Reading an Interface Change by Change: A Three-Helix Contact Surface on an RHS Repeat Domain

The target is an RHS repeat-associated core domain protein from Thermus; the sequence shown may be only one domain of it.

Target sequence: MMKLKYNPYHMRYEPAEEDWELKYNPATGEYQYAPPGAELTYNPFVGRATFIPTAKYNPYTGQYEAVPEDWELDYDPFSGLHRYGPKG

The binder is a minibinder of 90 residues, built from four helices.

Starting design: NNNNKKKKERRAFMILAALVFAIQDGNEVRVLKVLAVIRRHAERVGEEGLFEQIRTTAMKALEASRAKDYKEAKKLLDKLIEMAEDLLGQ

Computed backbone of the complex, before any changes:
Amino acid sequence: MMKLKYNPYHMRYEPAEEDWELKYNPATGEYQYAPPGAELTYNPFVGRATFIPTAKYNPYTGQYEAVPEDWELDYDPFSGLHRYGPKG
Amino acid sequence: NNNNKKKKERRAFMILAALVFAIQDGNEVRVLKVLAVIRRHAERVGEEGLFEQIRTTAMKALEASRAKDYKEAKKLLDKLIEMAEDLLGQ
């Protein structure tokens, strides 16, 4: 279940699954929402350490994004951006 | 019907997120566009009073975001999210 969760280090609401928790990523120097119990591991698709071991290609940005395997690319008509989000 | 309920929930989240992101970006044009979508929904479900509270709170949150008053913006966004979830879930 996707919801808006507040990230006090970015001072903004961000999209996250309900059970995701804020974790520090020393490879980026940032706090980010990640699955509970996730460990930082090298993700070869995006070329850096991430809390998400899988990635999916976003053809509209030309980049791989570290997202769960069951997320789907969806169009947001308000922003004009295609972004990955949970299937249901 | 489970599929229709999931579609409604997904659409409600998309609208809510679009409003919140537009406010946090300081993008008044997009805030007004999303508010227009919410207004039409409020008219369909007979909740024009709730919409006015949402609109007023959204415009104040936008002002706070543009002023980089992040504490005030968060307070207003907390209130806005609650009201918008209520309306969009109808």
């Amino acid at each position: 279940m996707m919801k808006l969760k507040y990230n006090p280090y970015h001072m903004r609401y961000e999209p996250a699954e309900e059970d995701w928790e804020l974790k520090y990523n020393p490879a980026t120097g940032e706090y980010q929402y990640a699955p509970p119990g996730a460990e930082l591991t090298y993700n070869p698709f995006v070329g850096r350490a991430t809390f998400i071991p899988t990635a999916k290609y976003n053809p509209y940005t030309g980049q791989y994004e570290a997202v769960p395997e069951d997320w789907e690319l969806d169009y947001d008509p308000f922003s004009g951006l295609h972004r990955y989000g949970p299937k249901g | 019907n489970n599929n229709n309920k999931k579609k409604k929930e997904r659409r409600a989240f998309m609208i809510l997120a679009a409003l919140v992101f537009a406010i946090q970006d300081g993008n008044e044009v997009r805030v007004l566009k999303v508010l227009a979508v919410i207004r039409r929904h409020a008219e369909r479900v007979g909740e024009e009073g709730l919409f006015e509270q949402i609109r007023t709170t959204a415009m104040k949150a936008l002002e706070a975001s543009r002023a980089k008053d992040y504490k005030e913006a968060k307070k207003l966004l907390d209130k806005l999210i609650e009201m918008a979830e209520d309306l969009l879930g109808q």

All structures and binding outcomes here are computed from predicted interfaces; none has been measured.

In the starting model, helix 1 of the binder does most of the work, lying against the target's strands. Its F13, L16, V20 and F21 form a nonpolar patch over the target's L4, with F13 also reaching M2 and K3, and F21 reaching P15. Charged residues sit on either side: binder R10 forms a salt bridge with target D74, and binder D25 forms one with target R12. Between them, Q24 packs on the target's R12 and Y13 and hydrogen-bonds to the backbone of Y13. I15 and A18 lean on the target loop residue F78, joined there by V34 and V37 of helix 2, while R30 of helix 2 hydrogen-bonds to F78's backbone. Helix 4 covers another edge: Y70 meets target M11, K74 meets Y6, and L77, D78 and I81 gather around Y13. Helix 3 has no listed contact.

Each mutant below is compared with the reference, meaning the best design so far. A mutant becomes the new reference only if its predicted binding is better.

1. The first mutant carries one change, F21M, in helix 1. Predicted binding is improved, and M21 enters the reference. The phenylalanine packs on the target's L4 and P15; the methionine only grazes R12, Y13 and P15. Methionine is still nonpolar, so it suits this surface, but it makes less contact than the ring it replaces. The contacts therefore do not explain the gain.

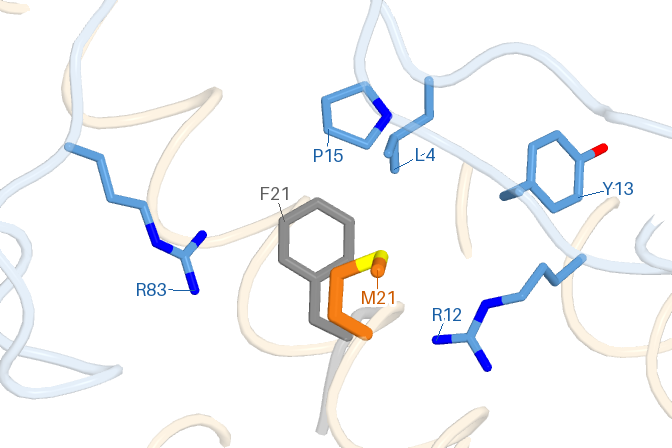
Close-up of F21M, old side chain gray and new one orange, with target residues L4, R12, Y13, P15 and R83 in blue. These views use one predicted model apiece and draw its polar contacts as dashes; some don't hold up in repeat predictions, and the text doesn't count them.

2. The next mutant has R66K, in helix 3. Predicted binding is unchanged, and the reference keeps R66. Neither side chain has a steady contact with the target. The change also preserves the positive charge, so a flat result is what one would expect from a residue away from the interface.

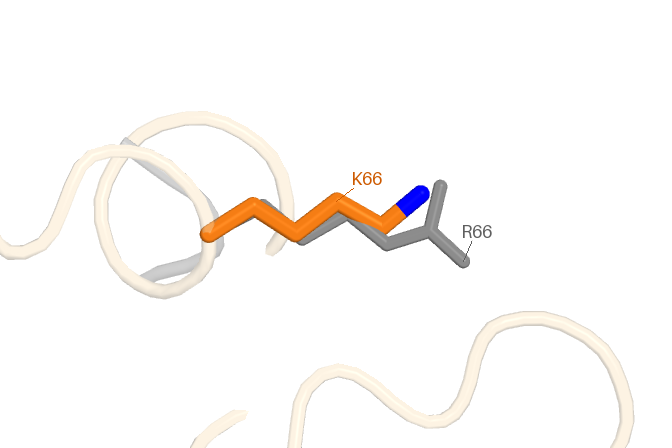
Close-up of R66K, with no target residue close enough to be drawn.

3. Three changes come together here: F13L and D25N in helix 1, and K74A in helix 4. The mutant scores far below the reference and is not adopted. In the reference, F13 packs on the target's M2, K3, L4 and P15, D25 pairs with R12, and K74 rests on Y6. The mutant's model does not settle into a reliable position, so its new contacts cannot be read. The set removes an aromatic ring, a negative charge and a long, positively charged side chain, and any of these losses may matter; this mutant cannot say which.

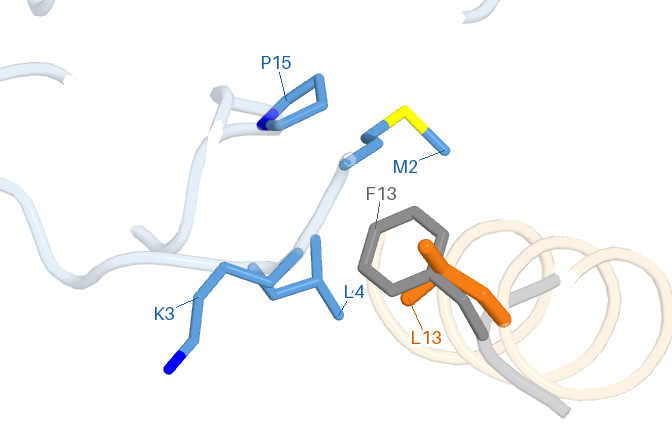
Close-up of F13L, with target residues M2, K3, L4 and P15.

4. This mutant has R30I, in helix 2. The modelled interaction gets stronger, and I30 joins M21 in the reference. The arginine hydrogen-bonds to the backbone of the target's F78; the isoleucine gives up that bond and packs on F78 instead. A likely reason is that a nonpolar side chain is a good match for an aromatic one.

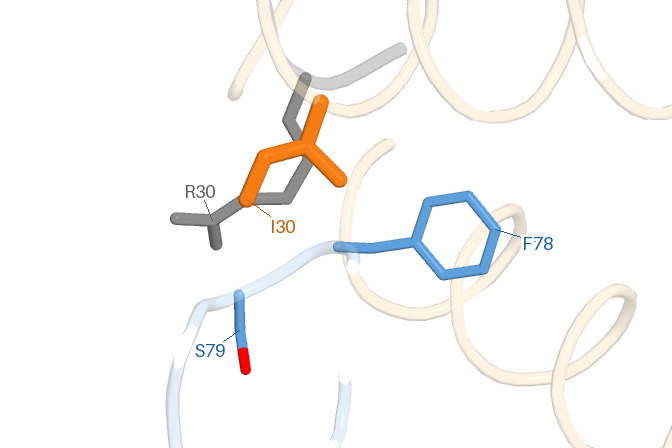
Close-up of R30I, with target residues F78 and S79.

5. Here R55K, T56V and R66K are made together, all in helix 3. Predicted binding is unchanged, and none of the three is kept. No steady target contact exists at these positions before or after. Two of the changes keep a positive charge and the third swaps a small polar side chain for a nonpolar one, apparently without consequence this far from the target.

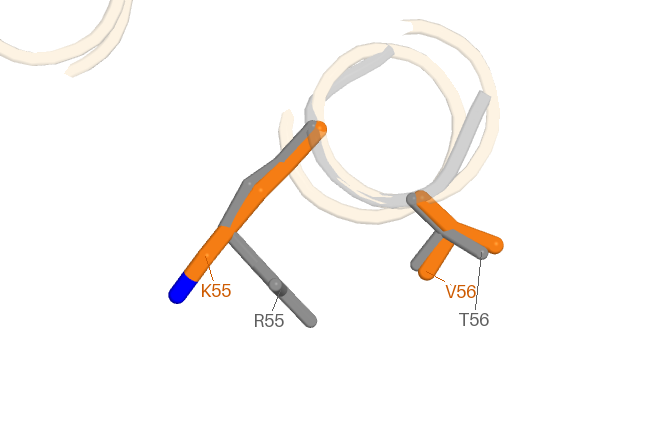
Close-up of R55K and T56V, with no target residue close enough to be drawn.

6. A single change, F13N, returns to helix 1. The mutant scores far below the reference, which keeps F13. The phenylalanine packs on the target's M2, K3, L4 and P15, whereas the asparagine makes only slight contact with M1 and M2. Nearby, binder L16 and I81 lose their packing on L4; M14 gains contact with F78, and A17 with L4. The probable reason is that asparagine is smaller and polar, a poor substitute for an aromatic ring on a largely nonpolar patch.

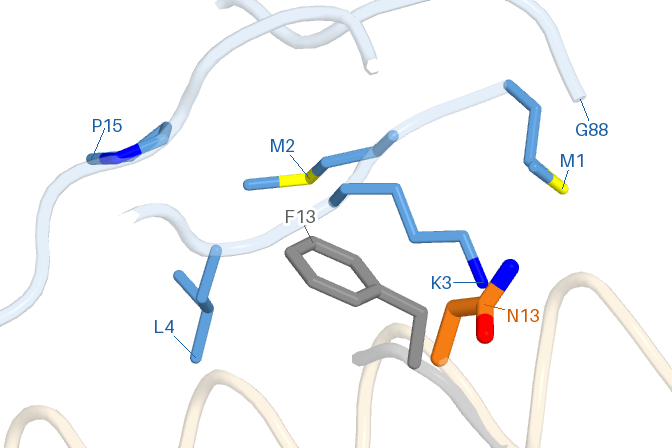
Close-up of F13N, with target residues M1, M2, K3, L4, P15 and G88.

7. This mutant combines I30K and R44K in helix 2 with E48L in helix 3. Predicted binding is improved, and all three changes are carried forward. K30 leaves F78 and just brushes the target's L81, while positions 44 and 48 have no steady contact before or after. The larger differences lie in helix 1: binder R11 now forms a salt bridge with target D76, F13 adds packing on R83, and M14 moves from P77 to D74, while I15 and A18 let go of F78. The new pairing of opposite charges may contribute to the gain, but the three changes cannot be separated.

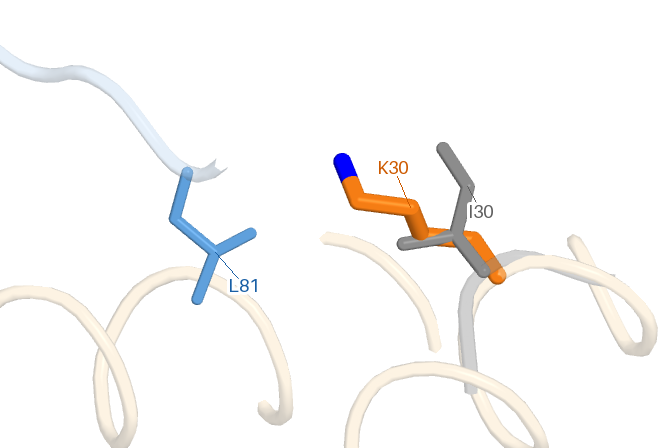
Close-up of I30K, with the old binder laid onto the new pose and target residue L81 shown.

8. The change K74D falls in helix 4. Predicted binding is greatly reduced, and K74 stays. The lysine packs on the target's Y6; the aspartate also packs there and even adds a hydrogen bond to it. Elsewhere, binder M21 loses its packing on P15. The change reverses the charge and shortens the side chain, yet the local contacts look no poorer, so they do not account for so large a drop.

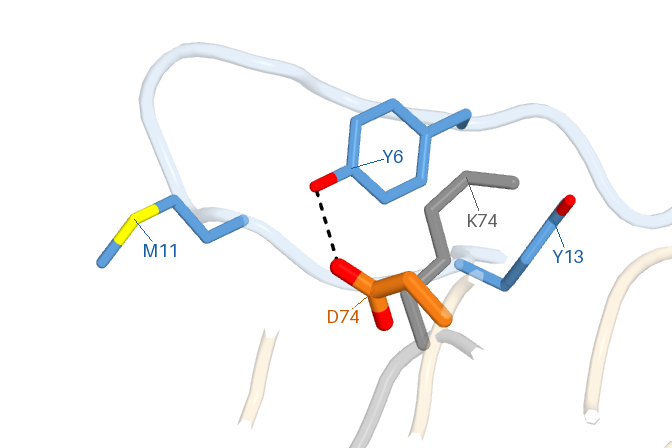
Close-up of K74D, with target residues Y6, M11 and Y13.

9. In this mutant R11I replaces a charged residue of helix 1 with a nonpolar one. It scores far below the reference, so R11 remains. The arginine's salt bridge with target D76 disappears, and I11 has no steady contact. F13 loses R83, and M14 trades D74 and L81 for P77, while I15 and A18 return to F78. Isoleucine has no charge to offer D76, which is the simplest reading of the loss.

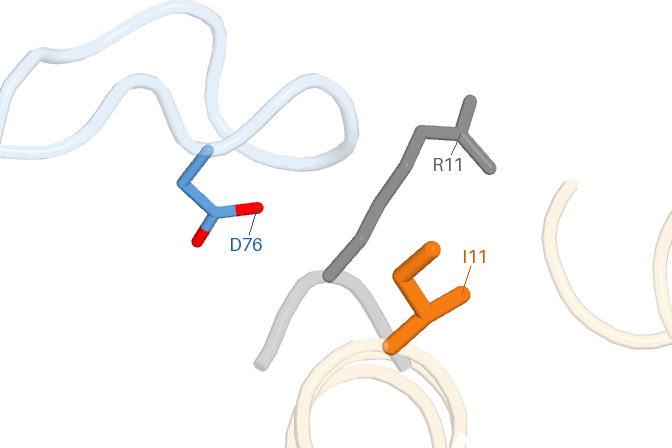
Close-up of R11I, with target residue D76.

10. Q53E, T56V and A67K are introduced together in helix 3. The mutant scores level with the reference, and none of the changes is adopted. They add one negative and one positive charge and make one position nonpolar, but no steady target contact is present at any of the three, before or after. That distance probably explains the lack of effect.

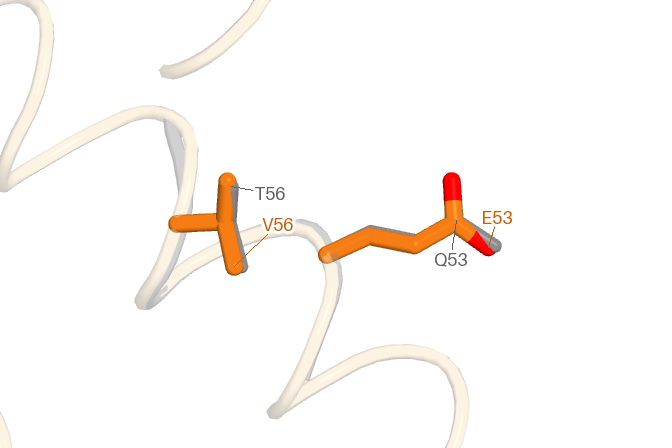
Close-up of Q53E and T56V, with no target residue close enough to be drawn.

11. R11E puts a negative charge where the reference has a positive one. The modelled interaction gets much weaker, and the reference is retained. E11 has no steady contact, and the salt bridge with D76 is gone. F13 again loses R83 and M14 loses D74 and L81, while I15, A18 and V34 pack on F78. Glutamate and the target's aspartate carry like charges, so repulsion instead of attraction would be expected here.

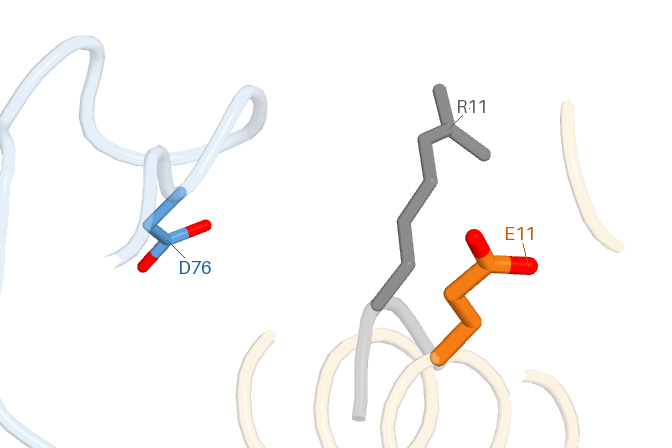
Close-up of R11E, with target residue D76.

12. Three changes are combined: M21L in helix 1, V37I in helix 2 and I81E in helix 4. Predicted binding is unchanged, and the reference stays as it is. L21 packs on the target's P15 as M21 does, and I37 packs on S79 as V37 does; both swaps keep a nonpolar side chain. E81, however, hardly meets L4 and Y13, where I81 packs on both. That loss has no visible cost in this combination, though an offsetting effect cannot be excluded.

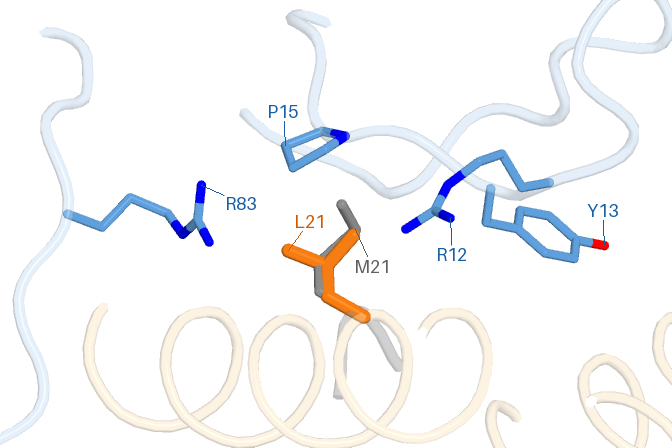
Close-up of M21L, with target residues R12, Y13, P15 and R83.

13. The change here is Q24M, near the end of helix 1. The mutant scores far below the reference, and Q24 is kept. Both side chains pack on the target's R12 and Y13, but only the glutamine hydrogen-bonds to the backbone of Y13. V20 gains contact with Y13, and V37 loses S79. Methionine's nonpolar side chain cannot replace glutamine's polar group, so the missing hydrogen bond is a plausible cause.

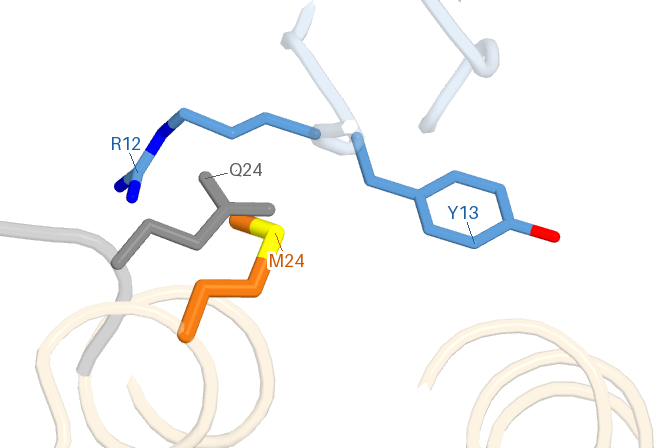
Close-up of Q24M, with target residues R12 and Y13.

14. R11L places another nonpolar residue at position 11. Predicted binding is greatly reduced, and R11 stays in the reference. As with isoleucine, the leucine has no steady contact, the salt bridge with D76 is lost, and I15 and A18 settle on F78 while F13 and M14 give up R83, D74 and L81. The shared feature of the replacements at this position is the missing positive charge.

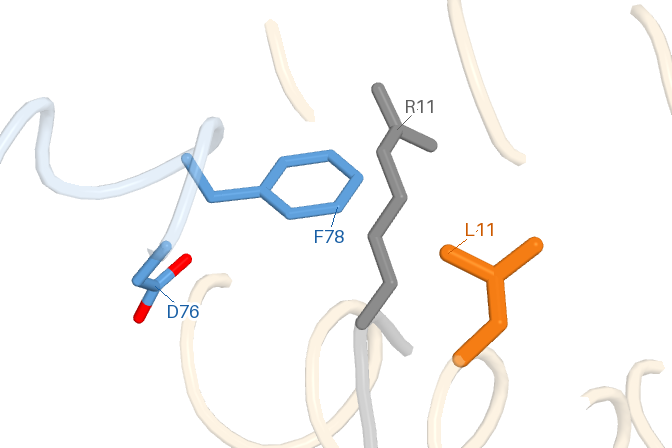
Close-up of R11L, with target residues D76 and F78.

15. R10T removes the arginine next door. The mutant scores far below the reference and is set aside. R10 forms a salt bridge with target D74 and hydrogen-bonds to the backbone of P86; T10 has only a hydrogen bond to the backbone of G88. The effect spreads: R11 loses D76, F13 loses R83 and M14 loses D74, while I15, A18 and K30 regain contacts with F78. Threonine is short and uncharged, so it cannot replace the charge pairing.

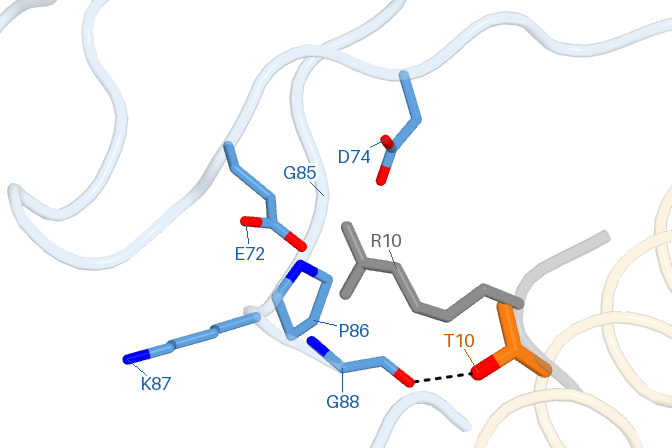
Close-up of R10T, with target residues E72, D74, G85, P86, K87 and G88.

16. K6H lies near the start of helix 1. Predicted binding is unchanged, and K6 is retained. The lysine packs on the target's G88, and the histidine touches it only lightly. With glycine offering no side chain to engage, this contact is probably a minor one.

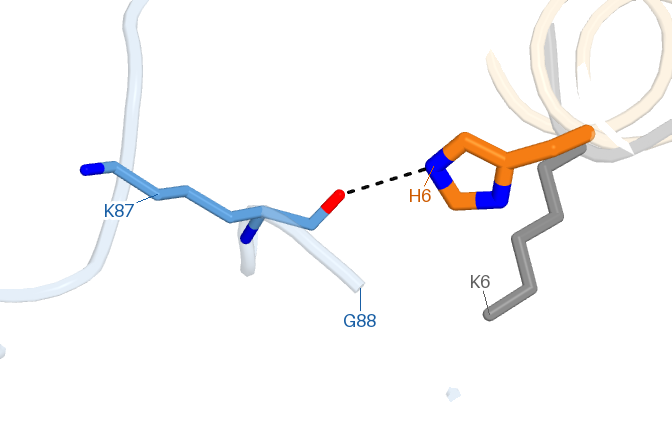
Close-up of K6H, with target residues K87 and G88.

17. The last mutant joins R10K and R11E in helix 1 with I81M in helix 4. Predicted binding is reduced, and nothing is carried forward. K10 keeps the salt bridge with D74 but loses the hydrogen bond to P86's backbone. E11 has no steady contact, so the pairing with D76 is lost, while M81 still packs on L4 and Y13. The reversed charge at position 11 is a reasonable suspect, given the result of R11E alone, but the combination does not prove it.

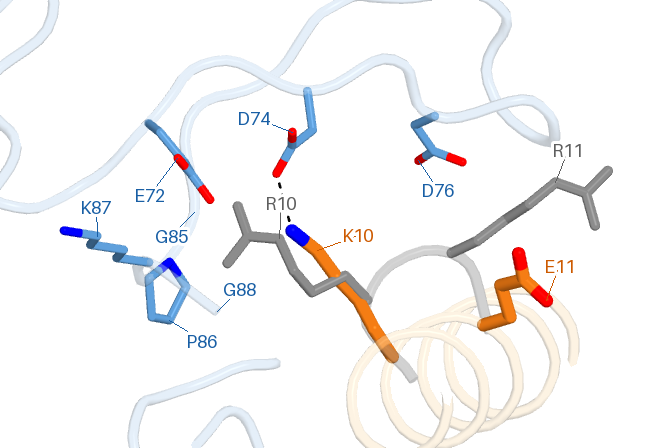
Close-up of R10K and R11E, with target residues E72, D74, D76, G85, P86, K87 and G88.

The overall best is therefore the mutant from paragraph 7, which differs from the starting design by F21M, R30K, R44K and E48L. Its predicted binding is far better than the start's, and its interface is modelled with confidence.

Final design: NNNNKKKKERRAFMILAALVMAIQDGNEVKVLKVLAVIRRHAEKVGELGLFEQIRTTAMKALEASRAKDYKEAKKLLDKLIEMAEDLLGQ

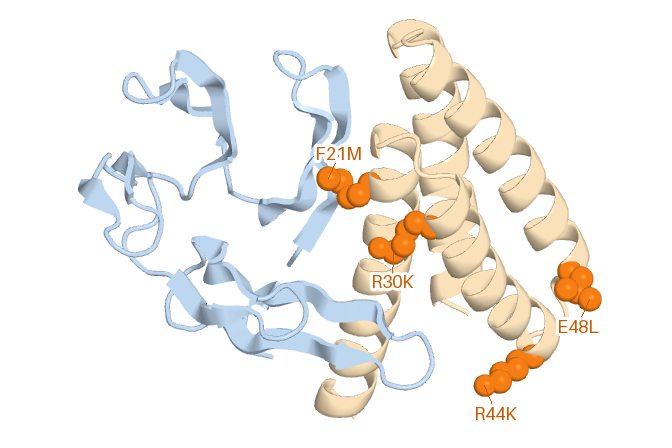
The whole final complex, target pale blue and binder pale orange, with the side chains that differ from the start as orange spheres.

What does this target want from a binder? The predictions favor a helix that sets a nonpolar patch between charged and polar anchors. At position 13, facing M2, K3, L4 and P15, they favor phenylalanine: asparagine alone is far worse, and leucine appears only in a poor combination. At position 11, they favor arginine opposite D76, since isoleucine, leucine and glutamate all fall far behind. Position 10, opposite D74, also favors arginine over threonine; lysine keeps the salt bridge but is seen only alongside other changes. Position 24 favors glutamine, which can both pack and hydrogen-bond, and position 74 favors lysine over aspartate, for reasons the contacts leave open.

Other positions are more forgiving. Position 21 favors methionine over phenylalanine, and leucine does no visible harm within a combination. At position 30, isoleucine improves on arginine, and lysine arrives in a set that improves further, so no single chemistry is established. Position 6 accepts histidine, and the helix 3 changes at 53, 55, 56, 66 and 67 have no visible effect.

What the predictions advise against is removing or reversing the positive charge facing D76, losing the charge facing D74, putting a small polar residue in place of F13, or giving up the polar group at position 24. They also show that more contact is not always better: packing on F78 returns in several weaker mutants, so one restored contact does not make up for lost anchors.